The target was the putative monooxygenase YcnE.

Target sequence: MIKIIAKNFVKKDKIEEVLKLSKELVEATVKEEGCISYEMYQDVKDNTILTMIETWENKETLTLHSQSEHFQRIVPTMSVFMEKPTEMNVYNKVL

Starting antibody Fv, numbered sequentially along each chain: VH: QVQLKQSGPGLVQPGGSLSITCTVSGFLSLLLPIHWVRQSPGKGLEWLGVIILRDRTLYNTPFTSRLSINKDNSKSQVFFKMNSLQSNDTAIYYCARDGNVYEPVIAYWGQGTLVTVSA VL: DIQMTQSPVILSVSPGERVSFSCRASQSTNLPAHWYQQRTNGSPRLLIKYNNFLESGIPSRFSGSGSGTDFTLSINSVESEDIADYYCQQRYLFPSTFGAGTKLELK

The two are predicted to dock like this:
Amino acid sequence: MIKIIAKNFVKKDKIEEVLKLSKELVEATVKEEGCISYEMYQDVKDNTILTMIETWENKETLTLHSQSEHFQRIVPTMSVFMEKPTEMNVYNKVL
Amino acid sequence: QVQLKQSGPGLVQPGGSLSITCTVSGFLSLLLPIHWVRQSPGKGLEWLGVIILRDRTLYNTPFTSRLSINKDNSKSQVFFKMNSLQSNDTAIYYCARDGNVYEPVIAYWGQGTLVTVSA
Amino acid sequence: DIQMTQSPVILSVSPGERVSFSCRASQSTNLPAHWYQQRTNGSPRLLIKYNNFLESGIPSRFSGSGSGTDFTLSINSVESEDIADYYCQQRYLFPSTFGAGTKLELK
């Protein structure tokens, strides 16, 4: 079981665009094999920080997600609305 | 710290075959896509194909009949084979890898392998 | 295939000058471009990813921008180590394609 925390730093005037694209990404991703959960959260102190919190069965299903049509289309499209690169951390579940 | 090391240069007769081994070390190794790109004076940088998870491959259309990419995950090696080489296949051949799981951009390149097809 | 057209073929500038490299896609993709540097006898090196994000270890004098079909790489004060060929790439529409390159040389 693999946990992903992907923190996105969105340009101030692009939050709505990113939320719209992220909605499409979430709707496709929750149907994928091995997707246990896939939810976006907005930081309560800084509304430009949108974090995807994900749980995948294993490395293979995570990697298949990153190679899916919807990921390959939507994530690069969102990249033009970011202030800086996504901070992504990958965790194994240990407890 | 991610490194791609390619097997040495080749001299190939017209109609012959090319084989290059790319050894990948460092973070994530062969989990991420391994691309092949060649560079020639006439065509510049030309994307040839990719091998991804579960040995799935995608080849640029002109090369589908003569290109084969395979890998051995236990050795962290990718094998590039191209058949029926002609003089216009003379180029430097590179293996290259994507940067990170959620970063589909080529970030690491091998040193290149010069391949000469004799006239 | 998407054509990536780079101009000019050669840029000749004096040290310390600002320089810009142009790259144009044959159709609008709404997808980002990437930029690579290649020094003589070297492999391509990723400089700028996703139009405008600087790759780790790349000097801050490099910057990028892009919209629609037009992508730009800039060096705000050229140094002698910047002598190289520069390539743009679109990666996300099959097949991936590169521009023909722009050579940077010093006067």

Every structure and effect on binding described here came from a prediction model, so each is presumably a reasonable guess, but none was measured.

The first candidate made two swaps in CDR-L1, light N30G and light A33V, and was predicted to bind more tightly than the start. Light Asn30 had only grazed target Thr77, and the glycine was similarly marginal, near Thr77 and Val80. Light position 33 had no lasting target contact with either side chain, so the contacts did not explain the gain. Both swaps were kept, and this design became the reference, the running best against which the next candidate was judged.

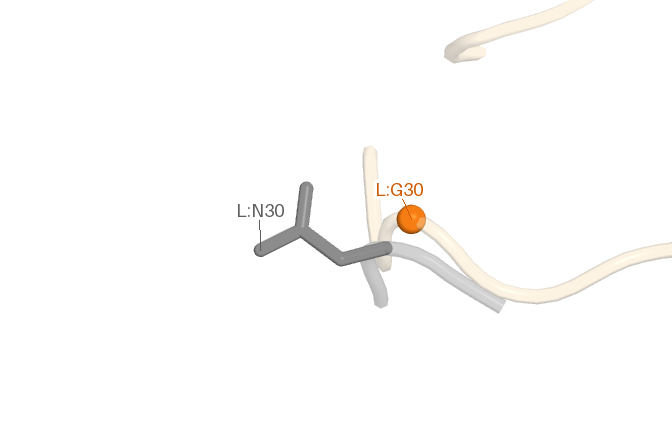
Light N30G, with the old side chain in gray and the new in orange; target residues are blue in close-ups, but none is near enough to be drawn here. Each close-up shows one of several predicted models, with close polar atoms joined by dashes; the text goes by what most predictions agree on, which may be fewer bonds.

Heavy P33R in CDR-H1 came with light F53S in CDR-L2, and the predicted effect was strongly negative. Heavy Pro33 had rested against target Gln67, whereas the arginine lay against Gln72. Light Phe53 had covered target Lys84 and Pro85, but the small serine hardly reached Pro85. Losing aromatic packing on this target loop was a plausible cost, though it could not be separated from losing the proline. Neither swap was kept.

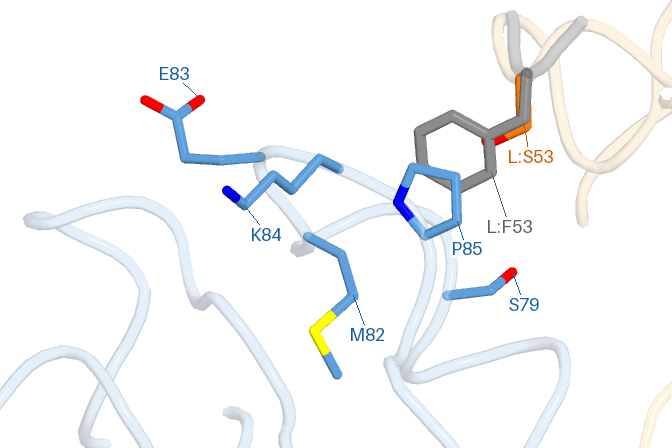
Light F53S beside target Ser79, Met82, Glu83, Lys84 and Pro85.

The candidate with heavy L53I in CDR-H2 and light N52S in CDR-L2 outperformed the reference in silico. Heavy Leu53 had packed against the helical target residues Thr63 and Leu64, with a backbone hydrogen bond to Gln67. Isoleucine retained these and added packing against Glu60 and Gln67. Light position 52 stayed off the target. A closer fit to the helix may have helped, but neither swap was tested alone. Both entered the reference.

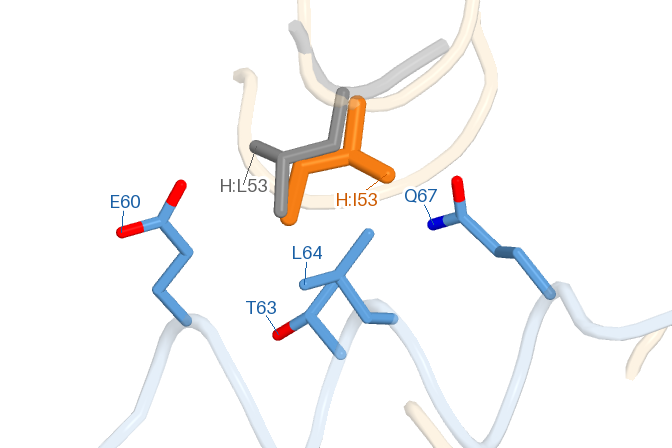
Heavy L53I with target Glu60, Thr63, Leu64 and Gln67.

Pairing heavy R54H in CDR-H2 with heavy Y102R in CDR-H3 was predicted to be harmful. Heavy Arg54 had formed salt bridges with target Glu33 and Glu60. The shorter, mostly neutral histidine still met Leu64 but replaced those bridges with a hydrogen bond to Glu60. Heavy Tyr102 had hydrogen-bonded to target Glu54 while nestling among Leu62, His65, Ser66, Phe71 and Met88. Arginine there made a salt bridge to Glu54 but packed only against Phe71 and Met88. Either loss could have mattered, and the reference stood.

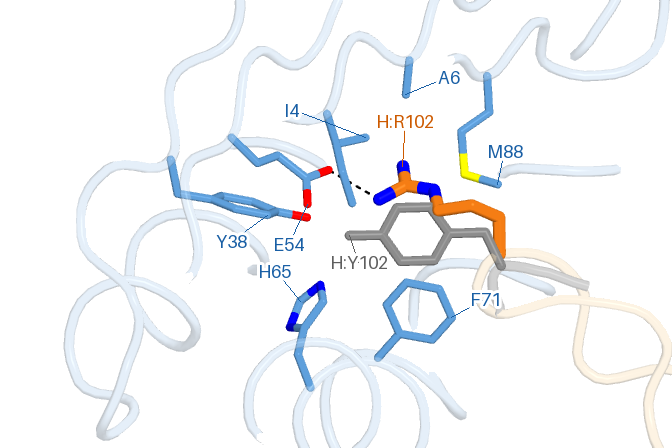
Heavy Y102R among target residues including Glu54, His65, Phe71 and Met88.

Heavy Y102F with light Y50E in CDR-L2 left predicted binding about the same. Lacking the hydroxyl, heavy Phe102 gave up the bond to target Glu54 and settled against the hydrophobic Ile4, Leu62, Met88 and Val90. Light Glu50 preserved the tyrosine's contact with target Ser79 and added a hydrogen bond to it. The new interactions may have offset the lost ones. The swaps were not carried forward.

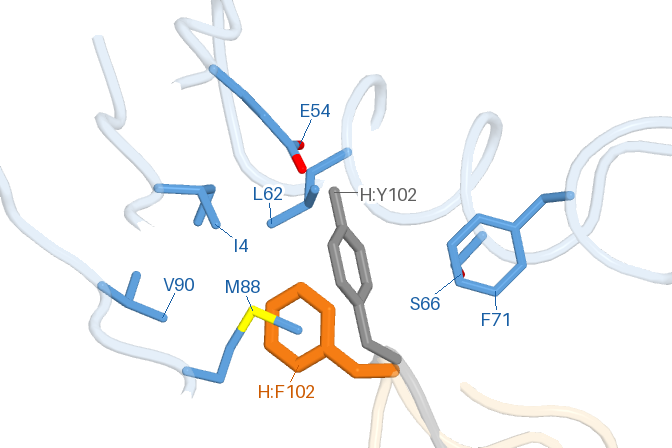
Heavy Y102F among target residues including Ile4, Glu54, Leu62, Met88 and Val90.

For heavy P104Q in CDR-H3 and light P95R in CDR-L3, the predicted effect was positive. Heavy Pro104 had touched target Gln72, while the longer glutamine lay across Phe71, Val75 and Pro76. Light position 95 held no stable target contact before or after, yet its neighbors gained some: light Leu93 met target Gln72 and Arg73, and light Phe94 met Gln67. Light Leu31 and Tyr92, meanwhile, left target Pro76. Removing the prolines may have let the loops settle differently. This candidate became the reference.

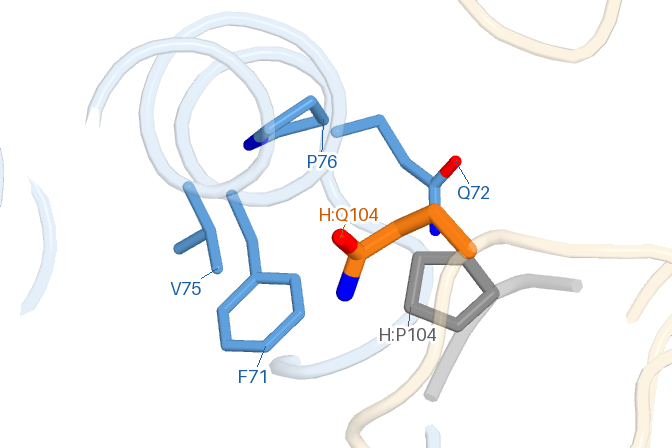
Heavy P104Q beside target Phe71, Gln72, Val75 and Pro76.

Heavy I53L and heavy Q104P restored two starting residues and together were predicted to be harmless. The leucine lost packing against target Gln67 but held the backbone hydrogen bond. The proline retained only target Pro76, and heavy Val101 regained a backbone hydrogen bond to target Ser66. This cautioned against crediting the earlier gains to heavy Ile53 or Gln104 alone. The reference was unchanged.

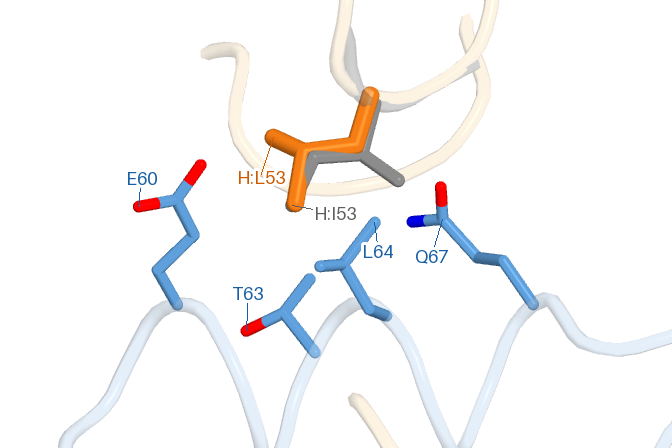
Heavy I53L with target Glu60, Thr63, Leu64 and Gln67.

A candidate carrying heavy I52L in CDR-H2 and heavy Y102K was expected to bind about as well as the reference. Heavy position 52 just brushed target Gln67 in both forms. Heavy Lys102, like the earlier arginine, paired with target Glu54 and packed against Phe71 and Met88, while heavy Val101 picked up target Leu62 and Ser66. A positive charge thus seemed tolerable at heavy 102, hinting that heavy R54H had contributed to the earlier setback. Neither swap was adopted.

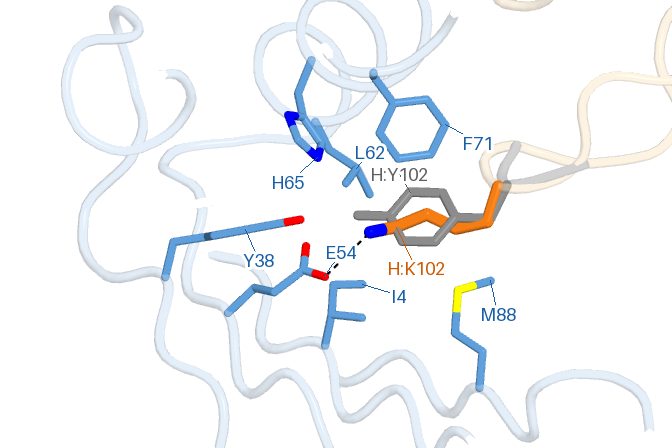
Heavy Y102K among target residues including Glu54, Leu62, Phe71 and Met88.

With heavy R54I and light P32M in CDR-L1, the antibody was predicted to bind much more weakly. Isoleucine could not pair with target Glu33 or Glu60 and scarcely reached Leu64. Light Pro32 had sat against target Pro76 and Val80, whereas methionine met Ser79 instead. Heavy Gln104 also lost target Phe71 and Pro76. The missing salt bridges and the disturbed packing may both have contributed, and the pair was dropped.

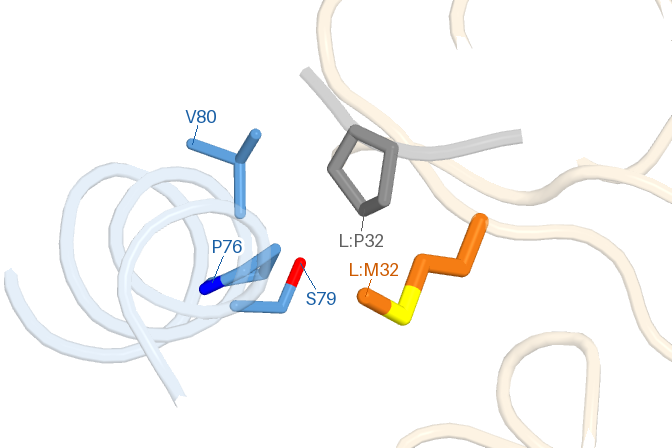
Light P32M near target Pro76, Ser79 and Val80.

Heavy P33T combined with light F53R underperformed by a wide margin in silico. The threonine exchanged packing against target Gln67 for a hydrogen bond. Light Phe53 had spanned target Met82 through Pro85, but arginine retained only Pro85 and bonded to the backbone of Ser79. Heavy Tyr102 also lost its hold on target Glu54 and His65. New hydrogen bonds apparently did not make up for these losses, although the two positions had again changed together. The reference stayed in place.

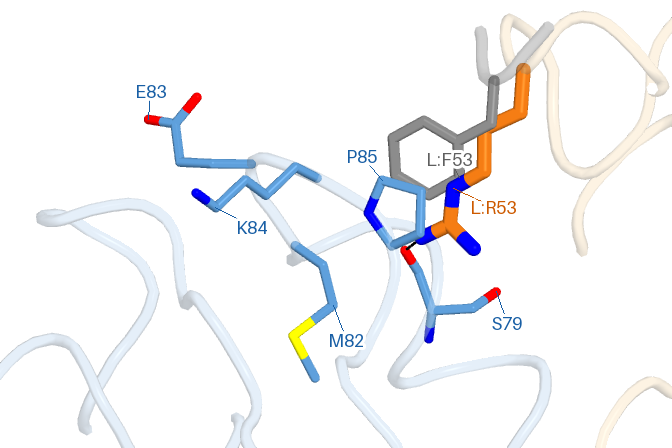
Light F53R beside target Ser79, Met82, Glu83, Lys84 and Pro85.

Heavy R54S and light L93R in CDR-L3 gave a candidate expected to be a weaker binder. The serine made no lasting target contact, forfeiting the bridges to Glu33 and Glu60. Light Leu93 had lain against target Glu69, Gln72 and Arg73. Its replacement formed a salt bridge with Glu69 but also brought a positive charge close to Arg73, which may have cancelled the benefit. Both swaps were discarded.

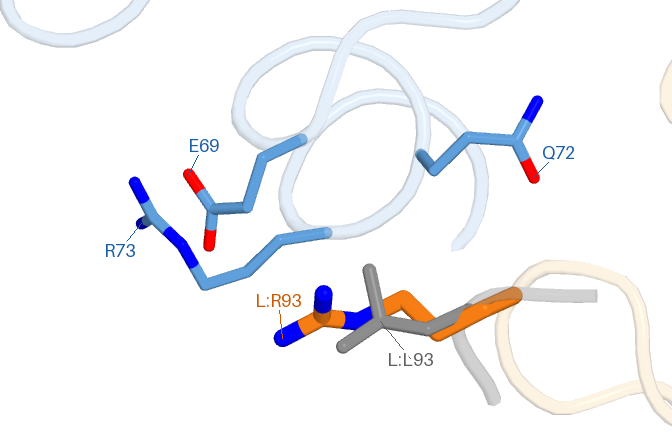
Light L93R with target Glu69, Gln72 and Arg73.

Heavy I53T plus light L93Q was predicted to be very harmful. Heavy Thr53 only skimmed target Leu64 and Gln67, without the backbone hydrogen bond, and neighboring heavy Arg54 lost target Glu60 and Leu64. Light Gln93 was left in faint contact with target Glu69, Gln72 and Arg73. Both swaps put polar residues where aliphatic ones had packed, probably loosening the fit at two patches at once. Neither was retained.

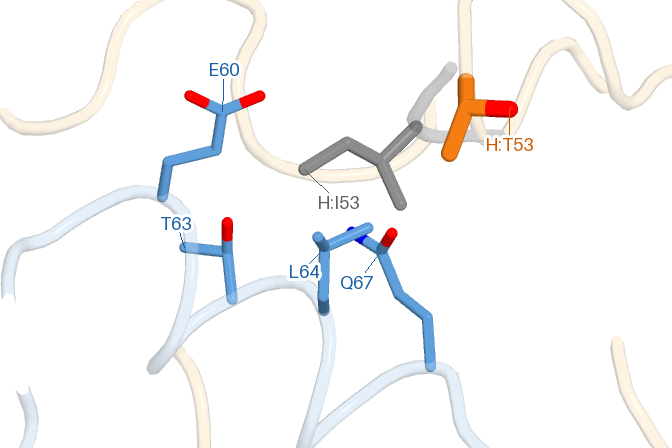
Heavy I53T with target Glu60, Thr63, Leu64 and Gln67.

The predicted effect of heavy I52Y with light F94L in CDR-L3 was neutral. The larger heavy Tyr52 packed against target Gln67, which isoleucine had merely grazed. Light Leu94 lost the phenylalanine's contact with that same residue while keeping target Gln72. One chain may have supplied what the other gave up. The reference did not change.

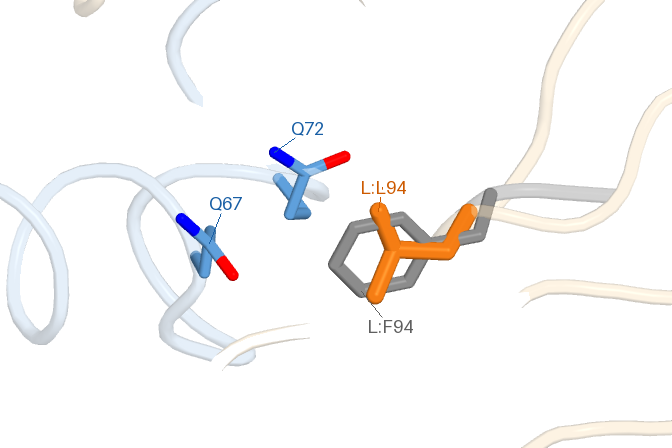
Light F94L beside target Gln67 and Gln72.

A candidate with heavy L31T in CDR-H1 and light F94K underperformed the reference in silico. Heavy Leu31 had packed against target Lys59 and made a backbone hydrogen bond to Gln67, while threonine met only Thr63. Light Lys94 kept target Gln67 and Gln72 and added a bond to the Gln67 backbone. Elsewhere, heavy Pro33 lost target Gln67, light Pro32 lost Val80, and light Arg91 lost its hydrogen bond to Gln72. The cost may have been spread over several sites, and the pair was not kept.

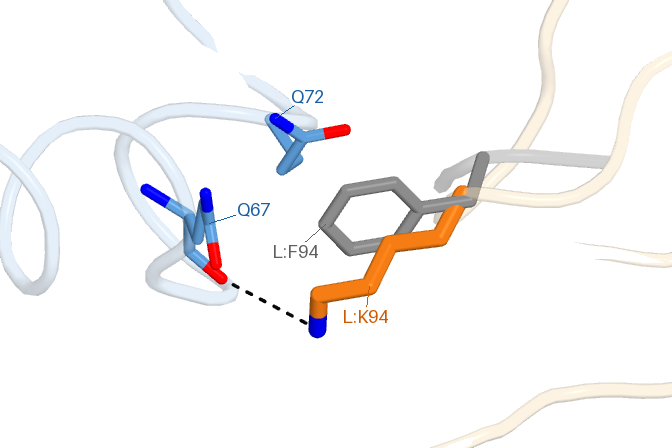
Light F94K beside target Gln67 and Gln72.

Heavy Q104P with light G30D was predicted to be harmless, with no gain either. The proline held target Phe71 and Pro76 but not Val75, and the aspartate packed against target Thr77, which glycine had hardly reached. Glutamine again appeared dispensable at heavy 104. The reference remained as it was.

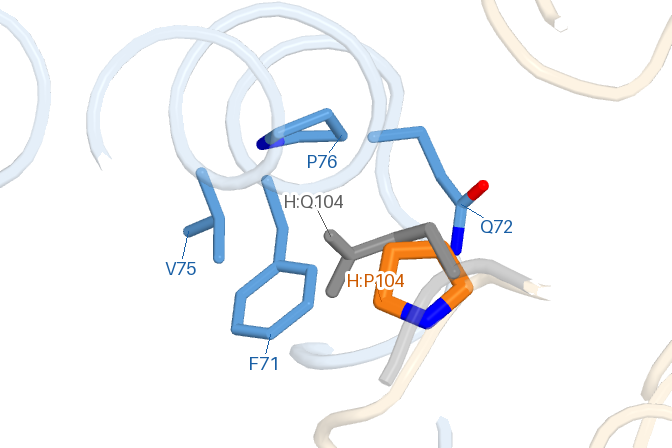
Heavy Q104P beside target Phe71, Gln72, Val75 and Pro76.

The best design overall was the sixth candidate, carrying heavy L53I and P104Q and light N30G, A33V, N52S and P95R. Its interface was modelled with confidence, and it was expected to be a much stronger binder than the start.

Final sequences: VH: QVQLKQSGPGLVQPGGSLSITCTVSGFLSLLLPIHWVRQSPGKGLEWLGVIIIRDRTLYNTPFTSRLSINKDNSKSQVFFKMNSLQSNDTAIYYCARDGNVYEQVIAYWGQGTLVTVSA VL: DIQMTQSPVILSVSPGERVSFSCRASQSTGLPVHWYQQRTNGSPRLLIKYNSFLESGIPSRFSGSGSGTDFTLSINSVESEDIADYYCQQRYLFRSTFGAGTKLELK

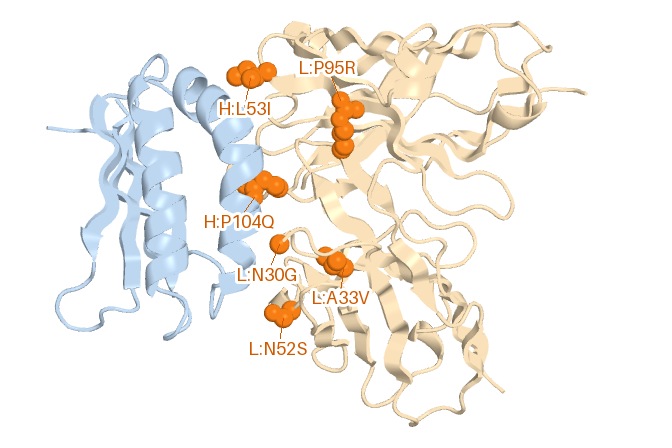
The final complex, with the target in pale blue, the antibody in pale orange and the side chains that differ from the start as orange spheres.

Because the swaps came in pairs, the preferences of single positions remained inferences. On the heavy chain, the predictions favored arginine at 54 to pair with target Glu33 and Glu60, and isoleucine or leucine at 53 against Thr63 and Leu64. They also favored keeping heavy Leu31 and Pro33 by target Lys59 and Gln67. On the light chain, they favored an aromatic ring at 53 over the target's Met82 to Pro85 loop, proline at 32 against Pro76 and Val80, and leucine at 93 across Glu69, Gln72 and Arg73.

There was more latitude at heavy 102, where phenylalanine or lysine could stand in for tyrosine, and at heavy 104, which took glutamine or proline. The predictions argued against removing the charge at heavy 54, or trading the nonpolar packing residues at heavy 31, 33 and 53 and light 53 and 93 for polar or charged ones, even where the swap offered a new hydrogen bond or salt bridge.